# Editing a minibinder against a HEAT repeat protein

A lysine projects from a helix of the target, a HEAT repeat domain-containing protein from Actinomycetes, and offers hydrogen bonds to a binder's backbone. Beyond it, a largely nonpolar surface stretches to a methionine with acidic loops nearby. All structures and binding effects described here were computed, not measured.

Target sequence, possibly one domain of the protein: MTSVSMQDVRRVLEPEEPDYAAMSELGTESLPHLRTLLQGDDQMLASKSAYAASLLEGDQGQDVILSAARSDDPVLRVAAASAAANLPGSSATDVLLGLAADEDAGVRKVALSSIPPDVPKELVSRLQDAAAEAEDGTQRQ

Starting binder, 64 residues: SAEVERMIEEIWELAYQLPVPPYMATLFHLLKIKRIGKKDPEKAIKLLEEYREVVEKMIERFSQ

A model of the two together, with the target as the first chain:
Amino acid sequence: MTSVSMQDVRRVLEPEEPDYAAMSELGTESLPHLRTLLQGDDQMLASKSAYAASLLEGDQGQDVILSAARSDDPVLRVAAASAAANLPGSSATDVLLGLAADEDAGVRKVALSSIPPDVPKELVSRLQDAAAEAEDGTQRQ
Amino acid sequence: SAEVERMIEEIWELAYQLPVPPYMATLFHLLKIKRIGKKDPEKAIKLLEEYREVVEKMIERFSQ
């Protein structure tokens, strides 16, 4: 009967090396707090919150991860890319399609490293091609 | 400060050459220095100068 507080979530995420395993114990009741932290001014907590959302059951944190993926802040977009590795393949693809073609080379790098094994080869090739096209465009500059 | 932000961007771009695990570690380290720079920009600049050398050494180690 104990509800999950913001303090419970912050206790997991604030340490330098968060105990991410504890996120599954907190469960989906943590989602309102993760959304709040994602929108806050602390980039480190926001990034950790995006990743932590991927550790919830199934794809229940996907809306948090997609919000991070659409951020103007490349730090948050990198966190979203990293988080995608923990999502079911179809949900991960929804997150990764834009991130693989991102303007930031670091975002593209992490996106390609975060493709779950259940993503079909055709989609993996599409993601790799999108990244190669984006890299070629930025390299000509 | 604009100088702190510029140095962070430069180091993060430099770190692109690293494998993903150390690349992510570099990012979080830069965010810690950014937090310091909110109150003490001169200290953050010194820490960033020192950390750039650490990143360059990591790149050499991973590039064989």
């Amino acid at each position: 009967m104990t509800s999950v507080s913001m303090q419970d979530v912050r206790r997991v995420l604030e340490p330098e090396e968060p105990d991410y395993a504890a996120m599954s114990e907190l469960g989906t009741e943590s989602l309102p707090h993760l959304r709040t932290l994602l929108q806050g001014d602390d980039q480190m907590l926001a990034s950790k919150s995006a990743y932590a959302a991927s550790l919830l059951e199934g794809d229940q944190g996907q809306d948090v991860i997609l919000s991070a993926a659409r951020s103007d802040d490349p730090v948050l977009r990198v966190a979203a890319a990293s988080a995608a590795a923990n999502l079911p393949g179809s949900s991960a693809t929804d997150v990764l399609l834009g991130l693989a073609a991102d303007e930031d080379a670091g975002v593209r790098k992490v996106a390609l490293s975060s493709i779950p094994p259940d993503v079909p080869k055709e989609l993996v090739s599409r993601l790799q091609d999108a990244a190669a096209e984006a890299e070629d465009g930025t390299q000509r500059q | 400060s604009a100088e702190v932000e510029r140095m962070i961007e430069e180091i993060w771009e430099l770190a692109y050459q690293l494998p993903v695990p150390p690349y992510m570690a570099t990012l979080f380290h830069l965010l810690k220095i950014k937090r310091i720079g909110k109150k003490d920009p001169e200290k953050a600049i010194k820490l960033l100068e020192e950390y750039r050398e650490v990143v360059e050494k990591m790149i050499e180690r991973f590039s064989q």

## A2P/W12R

In the binder's first helix, Ala2 made no lasting contact, while Trp12 lay against the target's Pro74, Val75 and Val78. Predicted binding after A2P/W12R was much stronger, and this variant became the running best. Arg12 still touched Pro74 and formed a salt bridge with the target's Asp104, which also gained a hydrogen bond from binder Tyr16. Pro2 made no steady contact, suggesting that the charge pair mattered, although this comparison could not separate the edits.

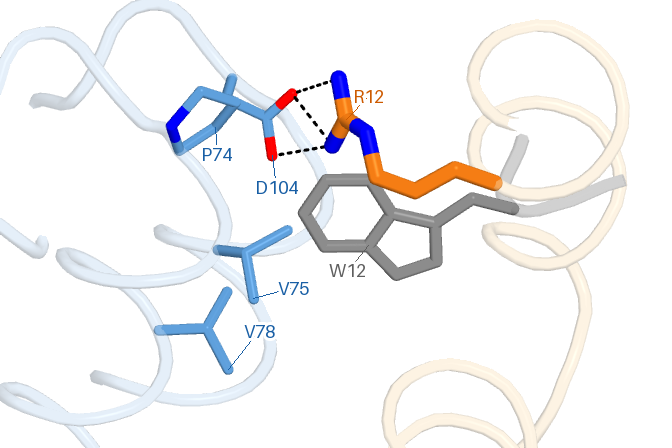
W12R near target Pro74, Val75, Val78 and Asp104, with the old side chain gray, the new one orange and target residues blue. The close-ups each come from a single predicted structure, whose polar contacts are dashed; a bond that most other predictions lack is treated as absent in the text.

## F28Y/L31Y

In the second helix, Phe28 touched the target's Met44, and Leu31 touched Gln43, Met44 and Val75. As for F28Y/L31Y, the binder ended up binding far worse in the prediction. Tyr28 retained Met44, but Tyr31 reached only Gln43. A rigid ring may fit poorly at position 31, though either edit could have been responsible.

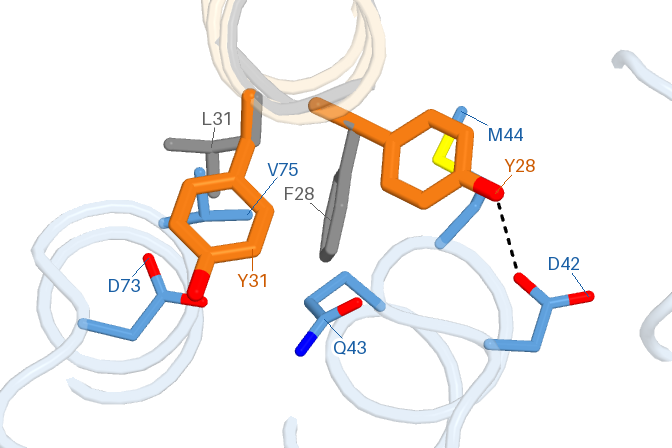
F28Y/L31Y near target Gln43, Met44 and Val75, with the old binder laid onto the new pose.

## L31A/K32Y

Beside Leu31, the binder's Lys32 rested on the target's Met44 and paired with its Glu16. In this binder, L31A/K32Y sharply reduced predicted binding. Ala31 fell short of Val75, and uncharged Tyr32 kept only Met44. Both losses plausibly contributed, despite a new hydrogen bond from binder His29 to Glu16.

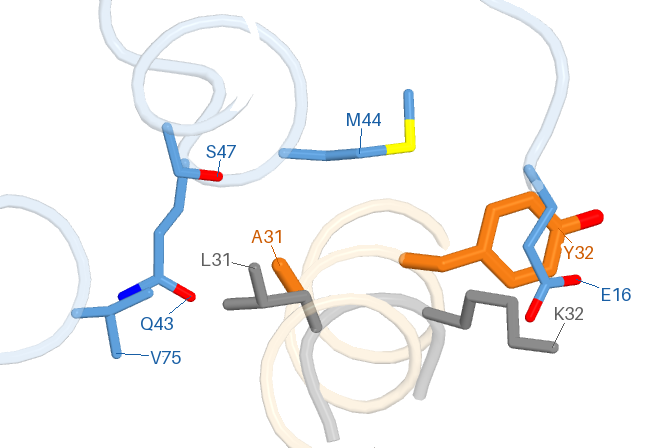
L31A/K32Y near target Glu16, Gln43, Met44 and Val75.

## R12K/Y23R

Arg12 bridged to the target's Asp104, and Tyr23, in the second helix, covered its Gly106 and Val110. The R12K/Y23R variant, built from the running best, was predicted to be much the weaker binder. No reliable arrangement of the complex emerged. Lysine's shorter reach or a positive charge near the target's Lys109 might have been the cause.

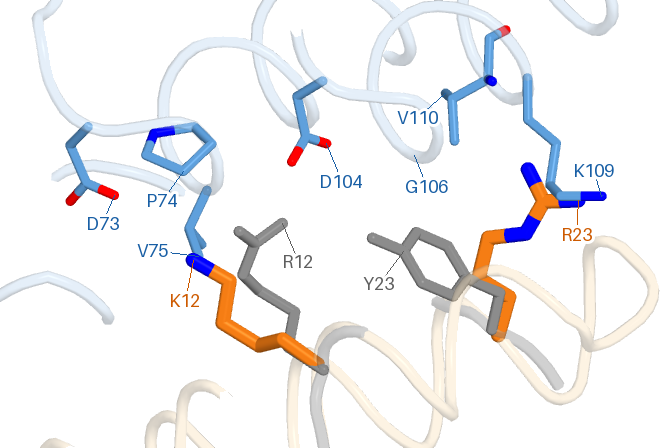
R12K/Y23R laid onto the earlier pose, near target Asp104, Gly106, Lys109 and Val110.

## L31K/R35L

Leu31 and Arg35 both touched the target's Met44, and Arg35 formed salt bridges with its Glu14 and Asp42. The predicted outcome of L31K/R35L was a large loss of affinity. The binder could not be placed with confidence. Adding charge at a nonpolar contact and removing it beside acidic residues could each have been costly.

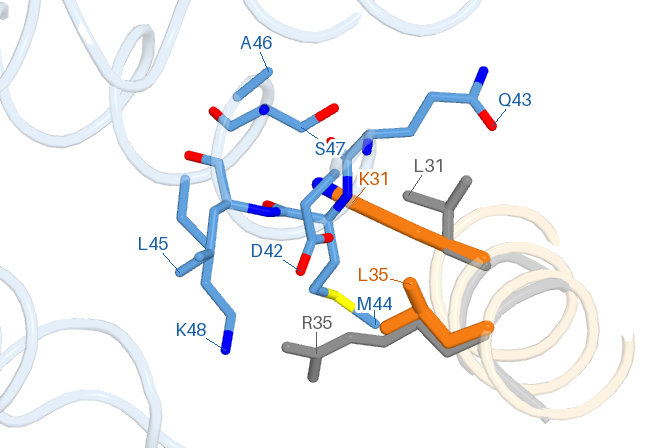
L31K/R35L laid onto the earlier pose, near target Asp42, Gln43 and Met44.

## L18F/R35I

The backbone of Leu18, in the binder's loop, hydrogen-bonded to the target's Lys109, while Arg35 paired with Glu14 and Asp42. Modelled binding after L18F/R35I was far weaker, with no dependable pose. Isoleucine cannot form arginine's salt bridges, but a disturbed loop was also possible.

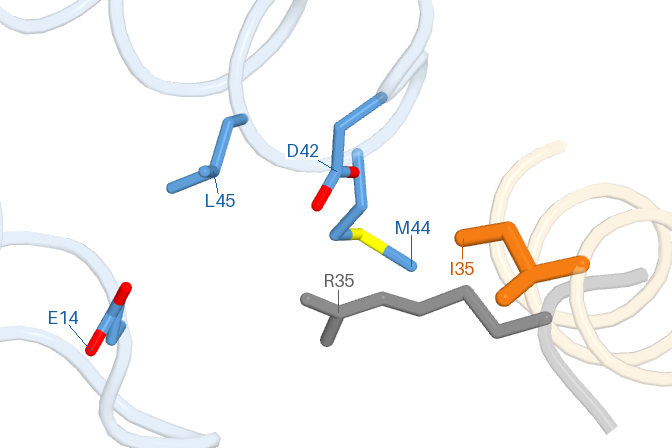
R35I near target Glu14, Asp42 and Met44.

## Y23H

Tyr23 lay over the target's Gly106 and Val110. With Y23H, the binder was expected to bind far worse, and its placement became uncertain. Glycine leaves room for a broad ring against the helix, and the smaller, more polar histidine probably covered that surface less well.

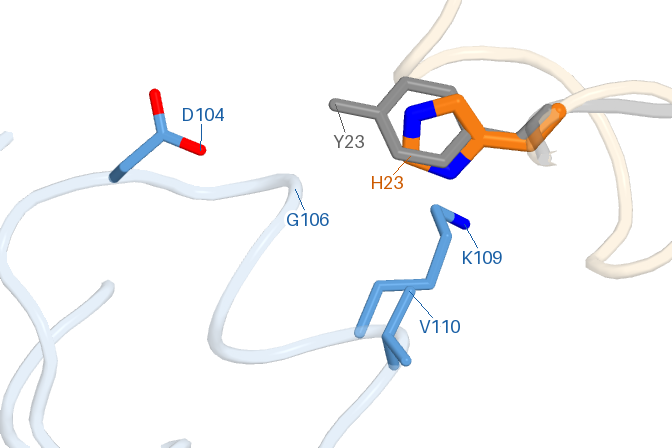
Y23H laid onto the earlier pose, near target Gly106, Lys109 and Val110.

## L31I

Leu31 touched the target's Gln43, Met44 and Val75. Here, L31I reduced predicted binding. Ile31 lost Val75, and binder Lys34 lost its hydrogen bond to Gln43. Because these isomers are similarly hydrophobic, shape was the likely cause: isoleucine branches closer to the backbone.

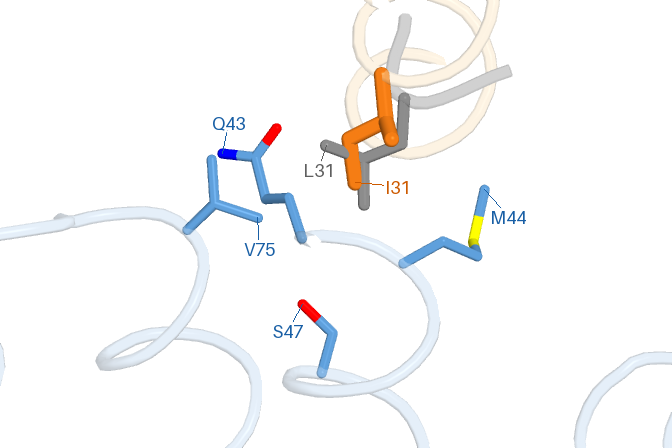
L31I near target Gln43, Met44, Ser47 and Val75.

## Y16V

Tyr16, in the first helix, contacted the target's Asp104, Ala105 and Gly106, hydrogen-bonding to Asp104 and, through its backbone, to Lys109. The Y16V variant was the stronger binder in the prediction and became the running best. Val16 kept only Ala105 and the backbone bond, while binder Leu31 lost Val75 and Arg35 lost Glu14. The contacts did not explain the gain, though a compact nonpolar group may sit more easily against Ala105.

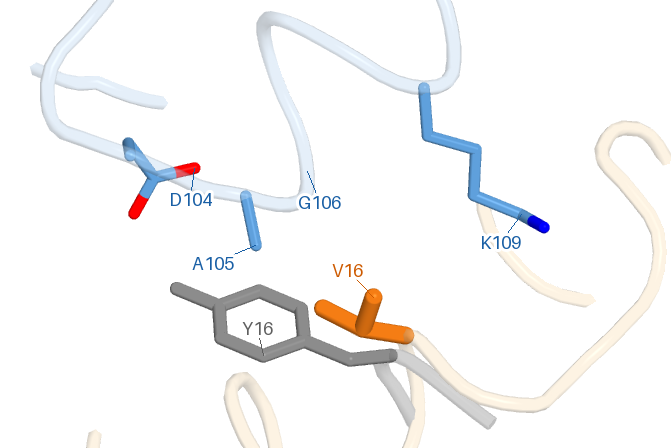
Y16V near target Asp104, Ala105, Gly106 and Lys109.

## R12L

Arg12 touched the target's Pro74 and paired with Asp104. For R12L, the computed outcome was a large loss of affinity. Leu12 held no steady contact, and extra packing along the binder's second helix did not compensate. Leucine apparently lacked the reach and charge that this position needed.

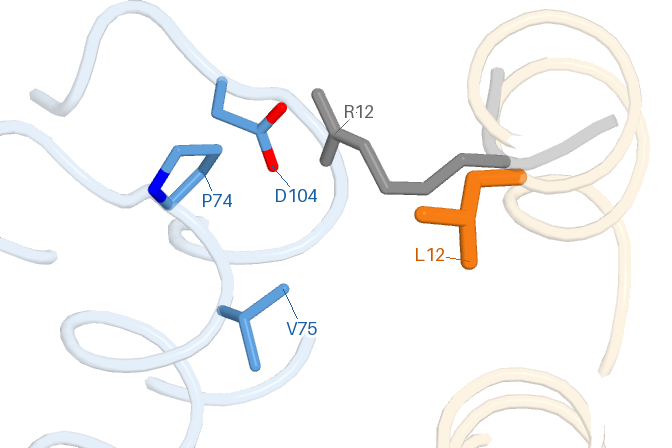
R12L near target Pro74, Val75 and Asp104.

## K34Q/R35M

In the second helix, Lys34 hydrogen-bonded to the target's Gln43, and Arg35 paired with Asp42. Predicted binding after K34Q/R35M was much weaker. Gln34 preserved the hydrogen bond, whereas Met35 only grazed Asp42. The missing salt bridge was the likelier cause, although both edits removed positive charge near an acidic loop.

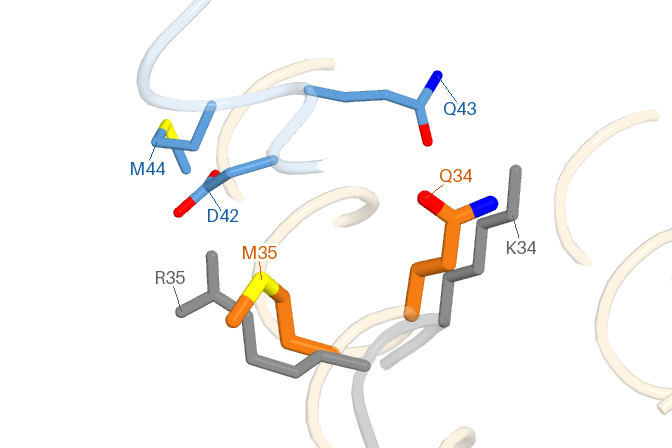
K34Q/R35M near target Asp42, Gln43 and Met44.

## L18D

Leu18 met the target's Lys109 through its backbone. As for L18D, the binder ended up with far worse modelled binding. Asp18 formed a salt bridge with Lys109, but the backbone bond shifted to binder Ala15, and Val20 lost its contact with the lysine. An exposed charge pair may have been poor compensation for rearranging the contacts around the loop.

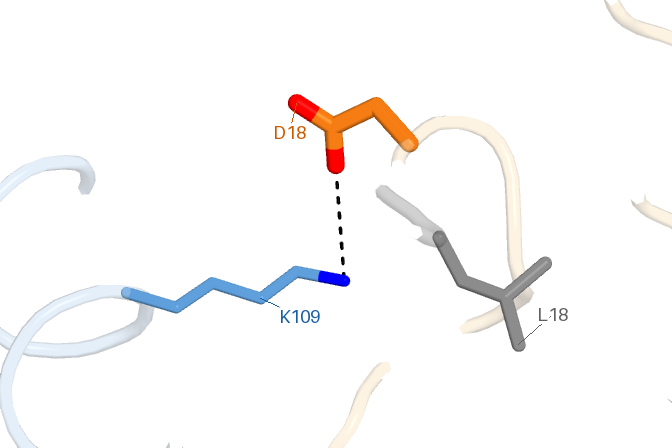
L18D near target Lys109, with the old binder laid onto the new pose.

## V20L

Val20, early in the second helix, rested against the target's Lys109. In this binder, V20L reduced expected binding. Leu20 touched Val110 instead, while binder Tyr23 picked up Lys109. The longer side chain perhaps fitted less snugly against the lysine's hydrocarbon stem.

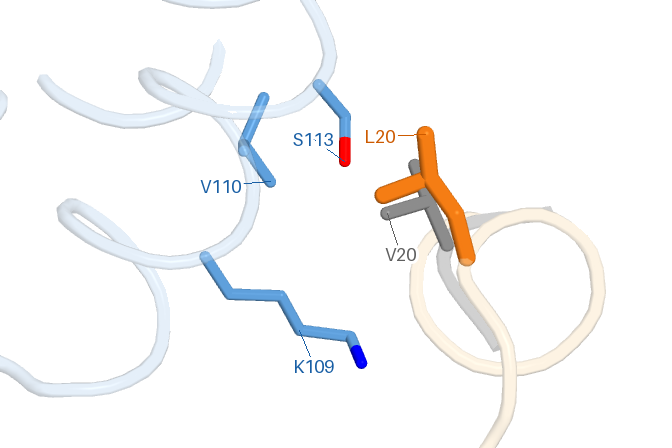
V20L near target Lys109, Val110 and Ser113.

## R12N/L27R

Arg12 paired with the target's Asp104, while Leu27, in the second helix, lay on Val78. The R12N/L27R variant was computed to bind much more weakly than the running best. Asn12 made no lasting contact, and Arg27 took over the salt bridge while still touching Val78. Supplying the charge from another position was evidently insufficient in this pairing.

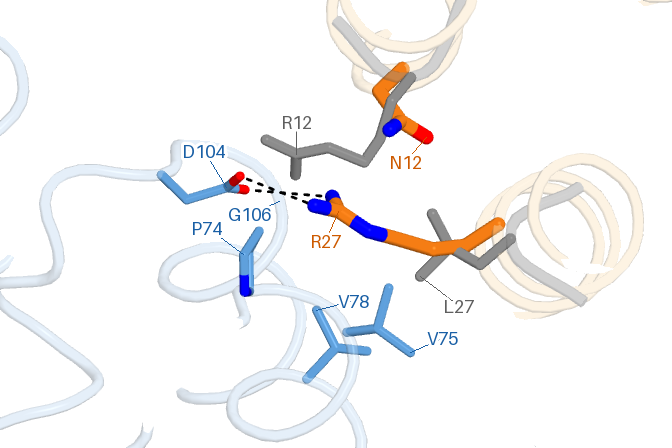
R12N/L27R near target Pro74, Val78 and Asp104.

## V16E

Val16 touched the target's Ala105 and bonded to Lys109 through its backbone. The predicted result of V16E was a loss of affinity. The binder's new glutamate kept the backbone bond but lost Ala105 and brought a negative charge close to Asp104, probably causing repulsion.

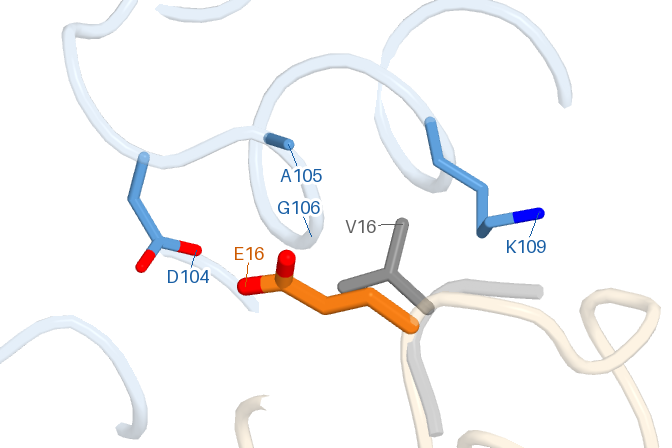
V16E near target Asp104, Ala105 and Lys109.

## L31M

Leu31 at this stage touched only the target's Gln43 and Met44. Computed binding after L31M was stronger, making this variant the running best. Met31 additionally reached Ser47 and Val75. Binder Arg35 regained Glu14 and Met44, and Lys38 bonded to the backbone of target Asp41, although Lys34 lost its hydrogen bond to Gln43. A flexible, unbranched nonpolar chain probably filled this space better than leucine or isoleucine.

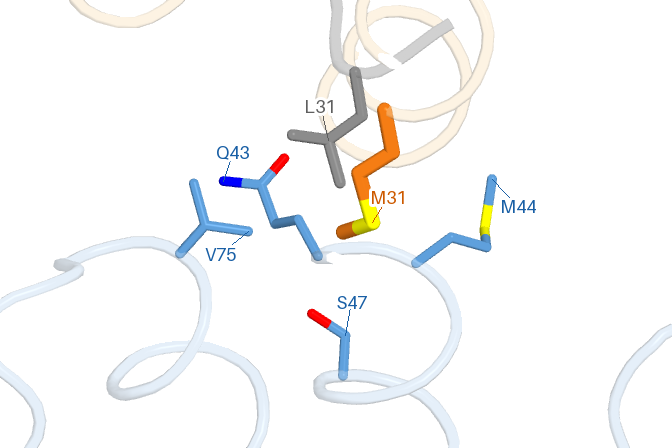
L31M near target Gln43, Met44, Ser47 and Val75.

## R12W

Arg12 still lay on the target's Pro74 and bridged to Asp104. With R12W, which restored the starting residue, the binder was predicted to bind far worse. Trp12 touched Pro74 and Val75 but could not form the salt bridge. This isolated reversal supported arginine as the main source of the earlier A2P/W12R gain.

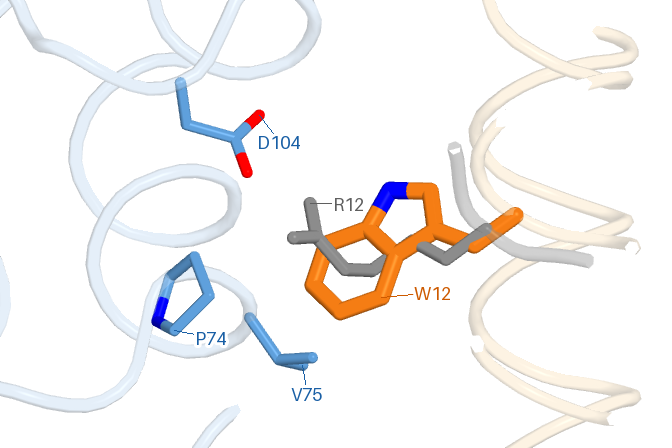
R12W near target Pro74, Val75 and Asp104.

## K34D

Lys34 leaned against the target's Gln43. Here, K34D reduced modelled binding. Asp34 scarcely reached Gln43, and binder Lys38 lost its bond to the Asp41 backbone. A short, negative side chain was probably ill suited to the neighborhood of Asp41 and Asp42.

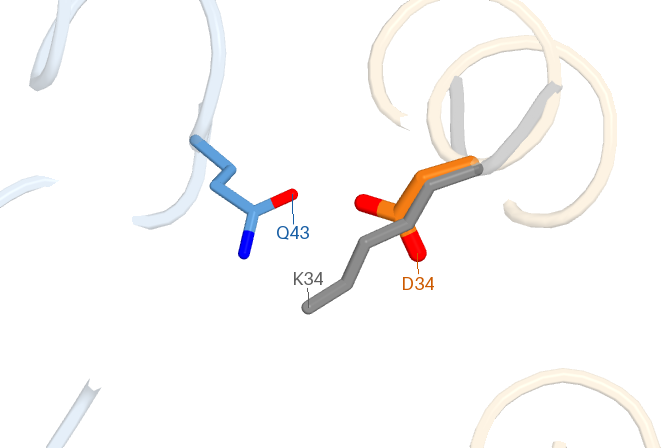
K34D near target Gln43.

## R12V/V20S

Arg12 engaged the target's Pro74 and Asp104, and Val20 lay against Lys109. The R12V/V20S variant was predicted to be by far the weaker binder, and no trustworthy pose was found. Losing arginine could have sufficed, judging from the single edits at position 12, so serine's contribution remained unknown.

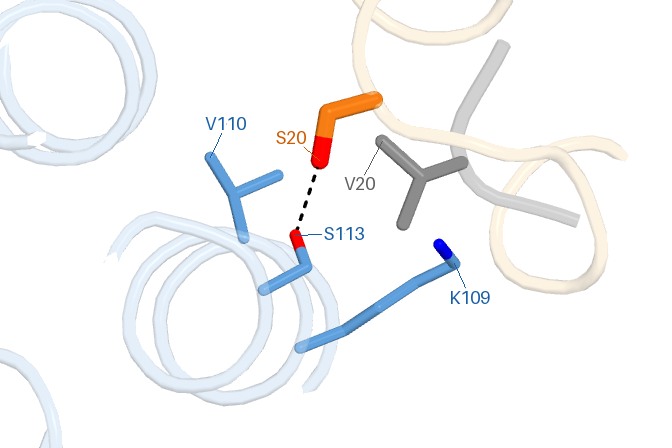
V20S near target Lys109, Val110 and Ser113.

## The final design

The best design overall carried A2P/W12R/Y16V/L31M. It had a confidently modelled interface and was predicted to bind far better than the starting design.

Final sequence: SPEVERMIEEIRELAVQLPVPPYMATLFHLMKIKRIGKKDPEKAIKLLEEYREVVEKMIERFSQ

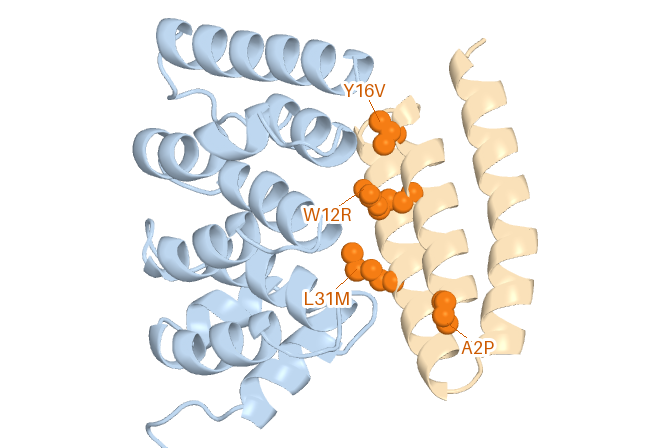
The final complex, with the target pale blue, the binder pale orange and side chains that differ from the start shown as orange spheres.

## What the target wants from a binder

At one end of the site, the predictions favored arginine at binder position 12, long enough to touch the target's Pro74 and pair with Asp104. They favored a small nonpolar residue at 16 against Ala105, backbone bonds from 16 and 18 to Lys109, and valine at 20 beside that lysine.

In the middle, tyrosine at 23 was preferred over histidine for covering the target's Gly106 and Val110. Binder Met24 and Leu27 supplied nonpolar contacts around Val78, though neither was edited alone. Position 31 was best served by methionine, reaching from the target's Gln43 and Met44 to Ser47 and Val75.

At the acidic end, the predictions favored retaining the binder's positive side chains: Lys32 for the target's Glu16, Arg35 for Glu14 and Asp42, and Lys34 and Lys38 near Gln43 and Asp41. The evidence for 32 and 35 came only from paired edits, and 38 was never changed.

The predictions argued against acidic residues at binder positions 16, 18 and 34, hydrophobic replacements at 12, leucine at 20 and isoleucine at 31. Neither an added salt bridge nor a greater number of contacts guaranteed better predicted binding.